# Questions at the Surface of a HepT Family Toxin

The target is a type VII toxin-antitoxin system HepT family RNase toxin from Tessaracoccus, and the binder is a nanobody.

Target sequence: MVPKQFSDVVVLERLRLIERQLRTLADIEANPDRGVIEQLAVERILTQLVDLAVGINLHIVGSLGNVAPTDAAESFREAAAQGLIPRAVAEALIPSVGMRNVLIHEYVRVDEQRVNKAVPLALEQFERYVQSVARWLAAHAG

Starting nanobody: EVQLVESGGGLVQAGGSLRLSCVASGITVETSLLAWYRQPPGNERDWVATILLSATDYADSVKGRFTVSRDNAKNTLYLQMNSLEPEDTATYYCWDNEFNIWGQGTLVTVSS

Predicted complex (target, then binder):
């Protein structure tokens, strides 16, 4: 009995991280008493969700022999074009790339209201992302 | 030492329900990417459902009728099948992504 190829292991590790971050985000959202520490955690989680998903997108697209996407937003479009995720999921997640860039590079421009409004969308659409990628891995078993 | 063992199949009337079990050894059901497949008589193996942590997904033909779940304490994966149709007749297999292993299958026969 032999473990699956290394590339599947890397994708699975990132999917597990996404799921764990979504659970933490959901726990924060369920608690109405959100302070500064929880707000910083939300911002970090949103950033990491995007980075993990982009990493998966780049890994799978590259393994299919396609030209690597040139930026994070394009990685979602190409993932959809290759059938890794539905186009609707890709389109819903592309705006999160812009938010991630603000959170990382432009701290003084962070709008907490917009970050907080992004949380329900992130919970829904990254879960659909995980579902789609897990299904893709199962469909390409073996 | 890695093993998946399905059970719970049988003969059921259309409209009925069954719950299949897949007991795992050598892998941890809680964190594994697991799936259910089925092989109708004389046909290829078809994907039915996947589960990874809290994420689940289903083939269109079974959405709303089938539910995948697990019991981490028993290291067991389940497939609850409701509103069964004759087209659901198949041998059902559980599958693990990490080792790419299958159980031996459990036969479900749905009569009209």
């Amino acid at each position: 009995m032999v473990p699956k190829q290394f590339s599947d292991v890397v994708v699975l590790e990132r999917l597990r991280l996404i799921e764990r971050q979504l659970r933490t985000l959901a726990d924060i959202e369920a608690n109405p008493d959100r302070g500064v520490i929880e707000q910083l955690a939300v911002e970090r989680i949103l950033t990491q969700l995007v980075d993990l998903a982009v990493g998966i997108n780049l890994h799978i697209v590259g393994s299919l022999g396609n030209v690597a996407p040139t930026d994070a937003a394009e990685s979602f479009r190409e993932a959809a074009a290759q059938g890794l995720i539905p186009r609707a999921v890709a389109e819903a997640l592309i705006p999160s790339v812009g938010m991630r860039n603000v959170l990382i590079h432009e701290y003084v421009r962070v709008d907490e209201q917009r970050v907080n409004k992004a949380v329900p969308l992130a919970l829904e659409q990254f879960e659909r992302y995980v579902q789609s990628v897990a299904r893709w891995l199962a469909a390409h078993a073996g | 030492e890695v093993q998946l063992v399905e059970s719970g199949g049988g003969l059921v009337q259309a409209g009925g329900s069954l719950r299949l079990s897949c007991v795992a050894s050598g892998i941890t059901v809680e964190t594994s990417l697991l799936a259910w497949y089925r092989q109708p008589p004389g046909n290829e193996r078809d994907w039915v459902a996947t589960i990874l942590l809290s994420a689940t997904d289903y083939a269109d033909s079974v959405k709303g009728r089938f539910t995948v779940s697990r019991d981490n304490a028993k290291n067991t994966l389940y497939l609850q099948m409701n509103s069964l149709e004759p087209e659901d007749t198949a041998t059902y297999y559980c599958w693990d992504n990490e080792f790419n292993i299958w159980g031996q299958g459990t036969l479900v026969t749905v009569s009209s």

Every structure and every outcome below is computed; none has been measured at the bench. Residues are numbered sequentially along each chain as shown.

## The CDR3 loop

Q: I101 sits near the end of the binder's CDR3. What happens if this greasy side chain becomes a long, positively charged one, in the mutation I101R?

A: I101R is predicted to impair binding, so the starting nanobody remains the working design. I101 has no steady contact with the target, and neither does R101. The contacts therefore don't explain the loss; all they show is that the new charge finds no lasting partner.

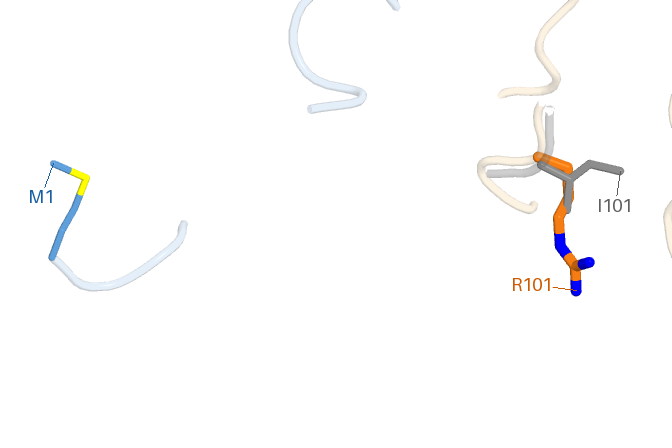
Close-up of I101R with the target's M1; the old side chain is gray, the new one orange and the target's residues blue. In every panel, a dashed line is a polar contact in that particular model; only those that persist from model to model count as bonds in the text.

Q: N97 lies in the middle of CDR3. What does the larger, aromatic side chain of N97Y do there?

A: This mutation is predicted to improve binding, and N97Y joins the working design. N97 makes only slight contact with the target's D8, L12 and L137. Y97 hydrogen-bonds to D8 and rests against D8, L137 and A141. A likely reason is that tyrosine offers both a broad ring for greasy neighbors and a hydroxyl for a polar one.

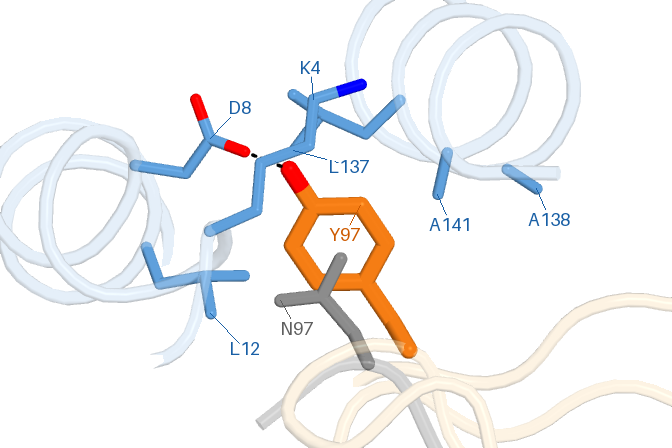
Close-up of N97Y with the target's K4, D8, L12, L137, A138 and A141.

Q: Is it enough for residue 97 to be greasy? Y97L keeps a sizable nonpolar side chain but drops the ring and the hydroxyl.

A: The variant is predicted to bind far more weakly, and Y97 stays. The modelled Y97 bonds to the target's D8 and lies against D8, L137 and A141, whereas the model finds no reliable placement for the L97 variant. Leucine cannot replace the side chain's hydrogen bond, which may be part of the problem.

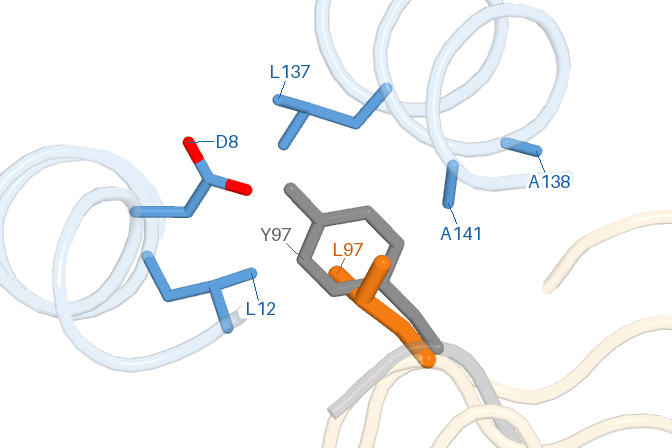
Close-up of Y97L, laid onto the earlier design's pose, with the target's D8, L12, L137, A138 and A141.

## The CDR2 loop

Q: A55 is a very small residue in CDR2. How does the interface take a polar amide in its place, in A55N?

A: A55N is predicted to impair binding severely, so the working design keeps its alanine. A55 sits against the target's V130, and with N55 no dependable pose emerges. Perhaps the polar amide is a poor match for a greasy valine.

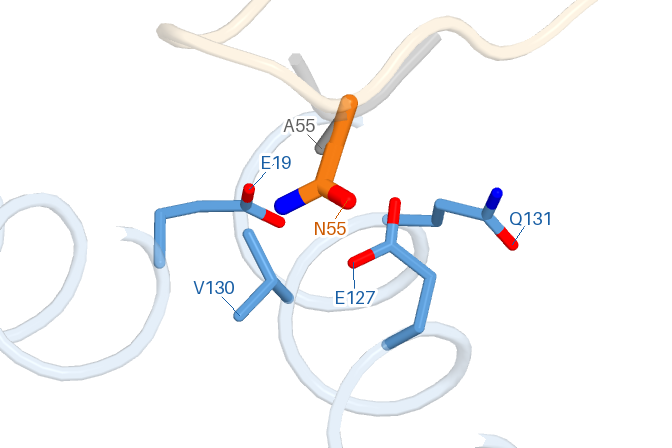
Close-up of A55N, laid onto the earlier design's pose, with the target's E19, E127, V130 and Q131.

Q: The target has acidic residues near this spot, E19 and E127. Does a positive charge at the same position, A55K, make use of them?

A: Binding is predicted to become far weaker, and A55 is retained. The alanine's contact with V130 is the one at stake, and the K55 variant yields no trustworthy pose in which a new charge pairing could be read. A long, charged chain probably sits badly where a small one touches valine.

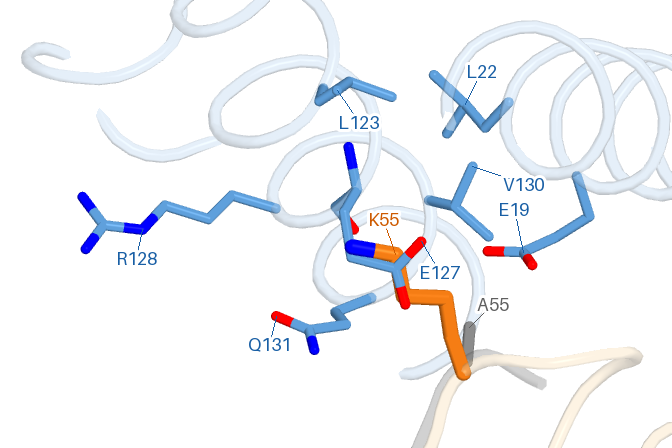
Close-up of A55K, laid onto the earlier design's pose, with the target's E19, L22, L123, E127, R128, V130 and Q131.

Q: D57, also in CDR2, carries a negative charge. What does one extra carbon do if the charge stays the same, as in D57E?

A: D57E is predicted to bind much more weakly than the working design, which goes on unchanged. D57 touches the target's Q131 and forms a salt bridge with its R135. E57 lies against R135 but has neither the salt bridge nor the Q131 contact. Elsewhere, the binder's L52 gains contact with A134 and A55 with Q131, yet this doesn't rescue the prediction. The longer side chain seems to fit this spot less well.

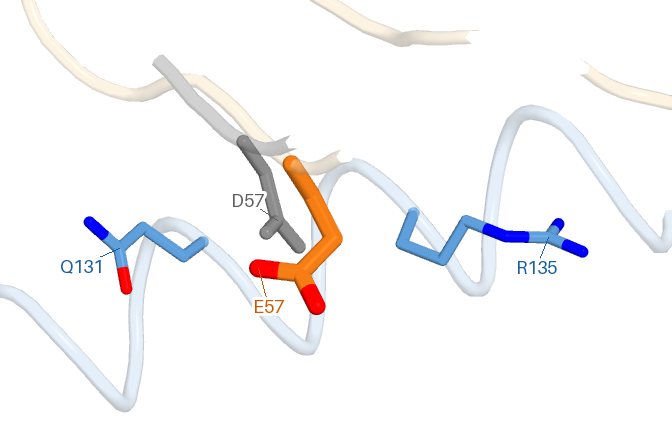
Close-up of D57E with the target's Q131 and R135.

Q: T50 stands at the start of CDR2. Can the interface accommodate the largest side chain of all, in T50W?

A: This trial is predicted to impair binding by a wide margin, and T50 remains. Threonine rests against the target's A134; for the W50 variant the modelling gives no pose worth trusting. The simplest inference is one of size, with tryptophan too bulky for a place that threonine fills.

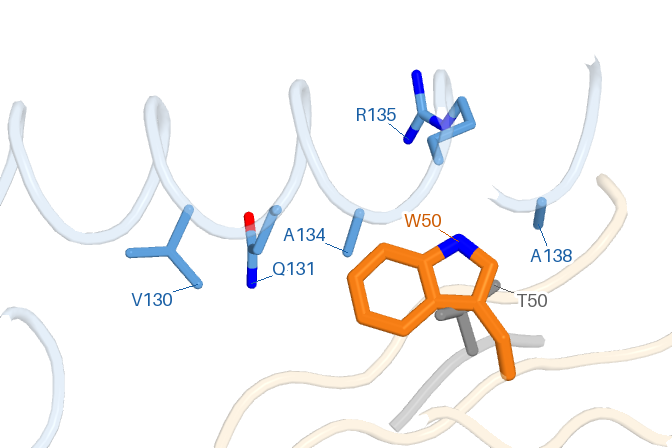
Close-up of T50W with the target's V130, Q131, A134, R135 and A138.

## From CDR1 to the base of CDR3

Q: L33 in CDR1 faces three of the target's nonpolar residues. What follows if it becomes a negatively charged residue, in L33E?

A: L33E is predicted to weaken binding drastically, so it isn't carried forward. L33 nestles against L12, A134 and L137 of the target, while the E33 variant has no reliable modelled placement. Putting a charge among greasy side chains is costly, which probably accounts for the result.

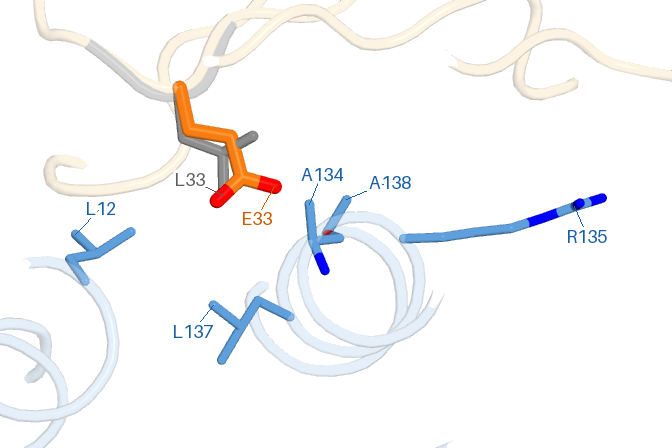
Close-up of L33E, laid onto the earlier design's pose, with the target's L12, A134, R135, L137 and A138.

Q: W95 opens CDR3. Does a smaller aromatic ring serve as well, in W95F?

A: The phenylalanine variant is predicted to bind far more weakly, and the working design keeps W95. The tryptophan covers the target's A138 and A141, but no dependable pose is found with F95. Since both residues are aromatic, the larger surface of tryptophan may be what counts.

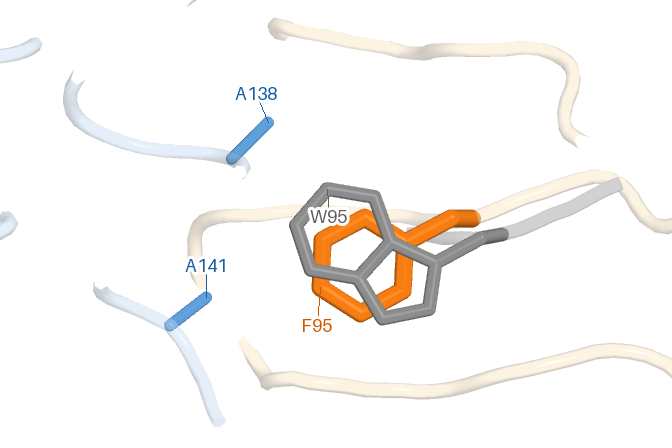
Close-up of W95F with the target's A138 and A141.

## Back to the CDR2 tip

Q: L53 lies in CDR2 beside the target's R16 and E19. What changes when it is swapped for a slimmer, more flexible nonpolar residue, in L53M?

A: L53M is predicted to bind much more tightly, and it enters the working design. M53 touches the same two residues, R16 and E19, as L53 does. The differences appear in its neighbors: L52 reaches A134, the backbone of S54 hydrogen-bonds to E19, and A55 meets Q131. Methionine's flexibility may let the loop settle closer, though the contacts alone don't account for so large a gain.

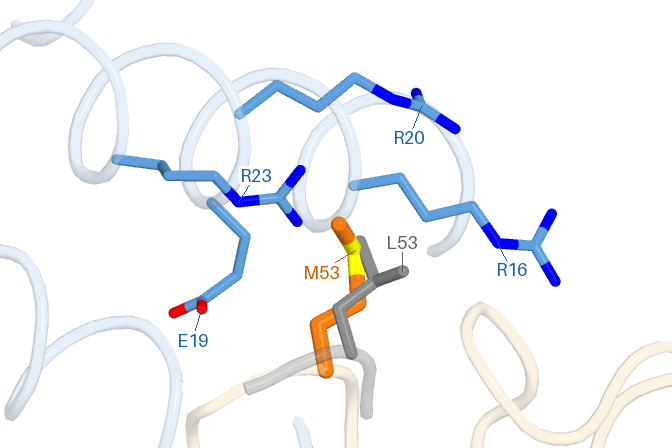
Close-up of L53M with the target's R16, E19, R20 and R23.

## CDR3 once more

Q: E98 is the acidic residue just after Y97. What if its charge gives way to a greasy side chain, in E98L?

A: The mutation is predicted to impair binding severely, and E98 stays in place. This glutamate forms a salt bridge with the target's R16 and lies against L12, while its backbone hydrogen-bonds to S7. The L98 variant has no pose that can be relied on. Leucine is uncharged and cannot pair with R16, a plausible cause of the loss.

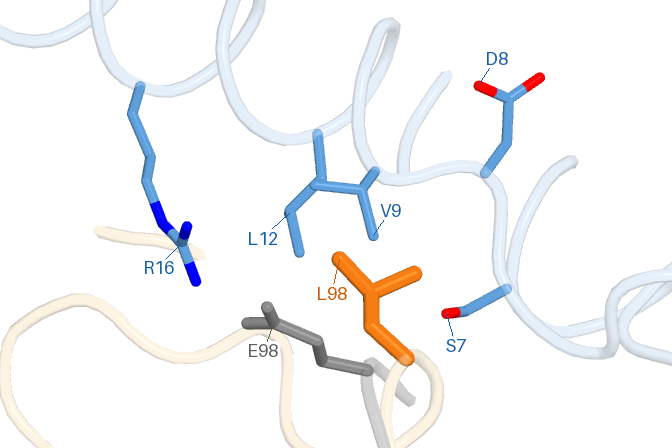
Close-up of E98L, laid onto the earlier design's pose, with the target's S7, D8, V9, L12 and R16.

Q: Which matters at position 97, the ring or the hydroxyl? Y97F removes the hydroxyl alone.

A: Y97F is predicted to bind far more weakly, so the tyrosine is kept. In the working design, Y97 lies against the target's S7, L12, L137 and A141, and its side chain hydrogen-bonds to the backbone of D8. F97 cannot make that bond, and its variant gets no reliable pose. The hydroxyl therefore appears to matter, even with the ring still present.

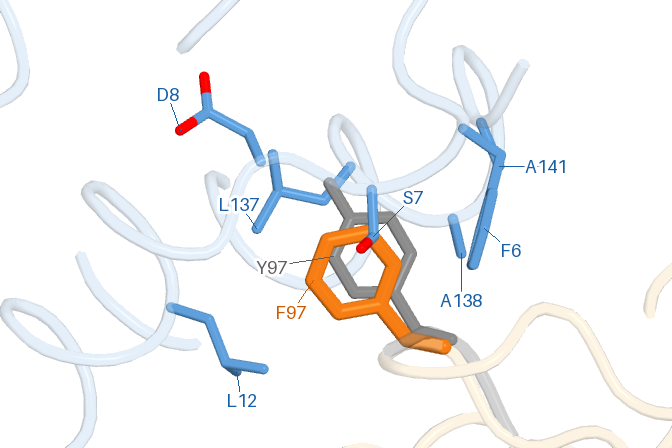
Close-up of Y97F, laid onto the earlier design's pose, with the target's F6, S7, D8, L12, L137, A138 and A141.

Q: And if nearly the whole side chain goes, as in Y97G?

A: Y97G is predicted to impair binding, though less drastically than Y97F, and the working design is unchanged. The contacts with L12, L137 and A141 vanish along with the bond to D8. What remains is backbone hydrogen bonding from G97 to the target's S7, and the binder's Y37 gains a bond to the backbone of A138. These polar links may soften the loss of the ring.

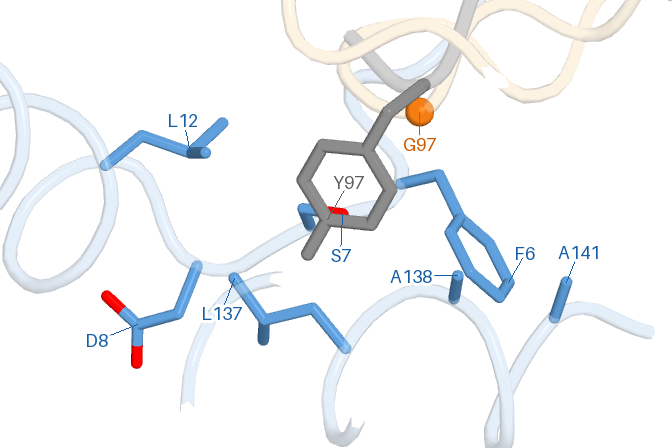
Close-up of Y97G with the target's F6, S7, D8, L12, L137, A138 and A141.

## Between the two loops

Q: Position 55 again: what does a small side chain with both a methyl and a hydroxyl do, in A55T?

A: A55T is predicted to leave binding about the same, and the working design keeps A55. The alanine touches the target's V130 and Q131, and its backbone bonds to E127. T55 keeps the first two contacts but bonds to E19 instead, through both side chain and backbone. D57 gains contact with Q131, while T50 and L52 lose A134 and S54 loses its backbone bond to E19. Gains and losses plausibly cancel.

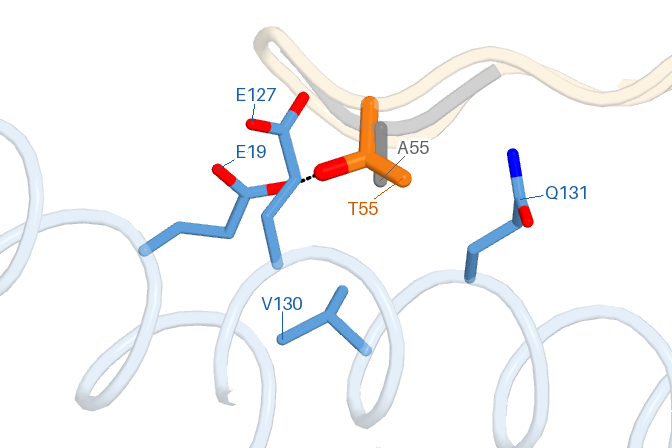
Close-up of A55T with the target's E19, E127, V130 and Q131.

Q: N100, late in CDR3, sits near the target's F6. Does an aromatic residue do more there, in N100Y?

A: N100Y is predicted to weaken binding greatly, so N100 is retained. The asparagine rests against F6. Y100 loses that contact and meets K4 and A141 instead. The bulkier ring may not fit beside F6, but the contacts don't fully explain so large a drop.

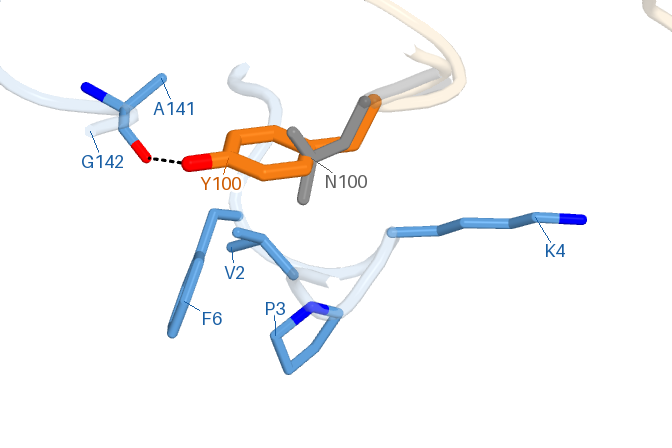
Close-up of N100Y with the target's V2, P3, K4, F6, A141 and G142.

Q: Can a branched, greasy side chain stand in for the tyrosine, in Y97I?

A: Y97I is predicted to bind far more weakly, and Y97 holds its place. The contacts at risk are those with S7, L12, L137 and A141, plus the bond to the backbone of D8. No trustworthy pose appears for I97, which, like leucine and phenylalanine, has no hydroxyl to offer.

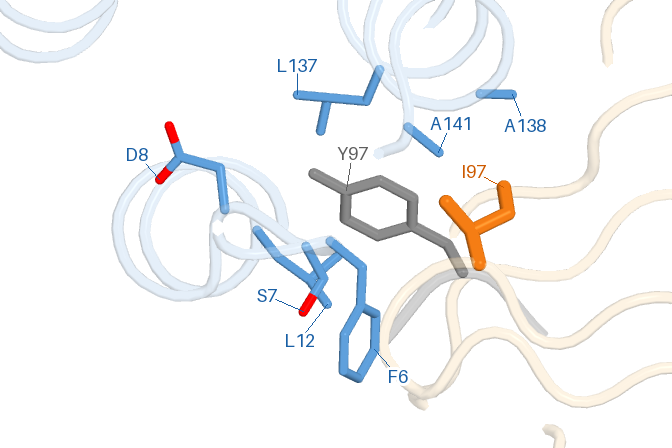
Close-up of Y97I, laid onto the earlier design's pose, with the target's F6, S7, D8, L12, L137, A138 and A141.

Q: D57 holds a salt bridge with the target's R135. What happens when a small, uncharged residue replaces it, in D57T?

A: D57T is predicted to improve binding, and it is carried forward. The salt bridge disappears, and T57 rests against Q131 instead. A compact, neutral side chain seems to suit this spot better, so the charge pairing looks dispensable here.

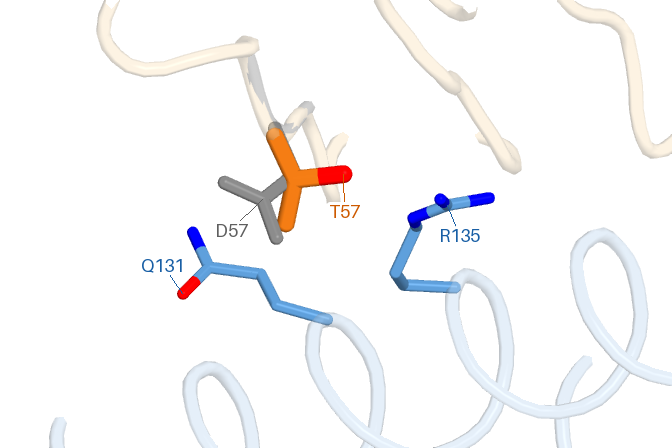
Close-up of D57T with the target's Q131 and R135.

## The complex as a whole

The best design overall is the working design after D57T. It carries N97Y/L53M/D57T and is predicted to bind far more tightly than the starting nanobody.

Final nanobody: EVQLVESGGGLVQAGGSLRLSCVASGITVETSLLAWYRQPPGNERDWVATILMSATTYADSVKGRFTVSRDNAKNTLYLQMNSLEPEDTATYYCWDYEFNIWGQGTLVTVSS

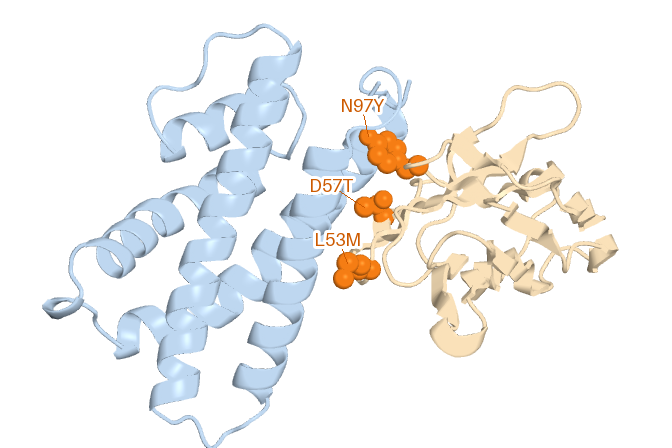
The whole final complex, with the target pale blue, the binder pale orange and the side chains that differ from the start shown as orange spheres.

## What this target wants from a binder

The predictions favor a greasy center with selective polar contacts around it. At the center, the binder's L33 and W95 cover the target's L12, A134, L137, A138 and A141. The one charge tried at 33 and the one smaller ring tried at 95 both fare badly.

Position 97 favors tyrosine, which pairs a ring with a hydroxyl. Leucine, isoleucine and phenylalanine all do much worse, and glycine loses less. Next to it, position 98 favors an acid facing the target's R16, and position 100 favors asparagine over tyrosine beside F6.

In CDR2, small side chains are the safer choice at 50, 55 and 57. Position 55 accepts alanine or threonine against V130, but not asparagine or lysine. Position 57 favors threonine over aspartate, and aspartate over glutamate, so a salt bridge with R135 is no guarantee of tighter predicted binding. Position 53 favors methionine over leucine, for reasons the contacts only partly reveal.

What the predictions advise against is charge in the greasy center, bulk at 50 or 100, and a purely greasy side chain at 97 or 98.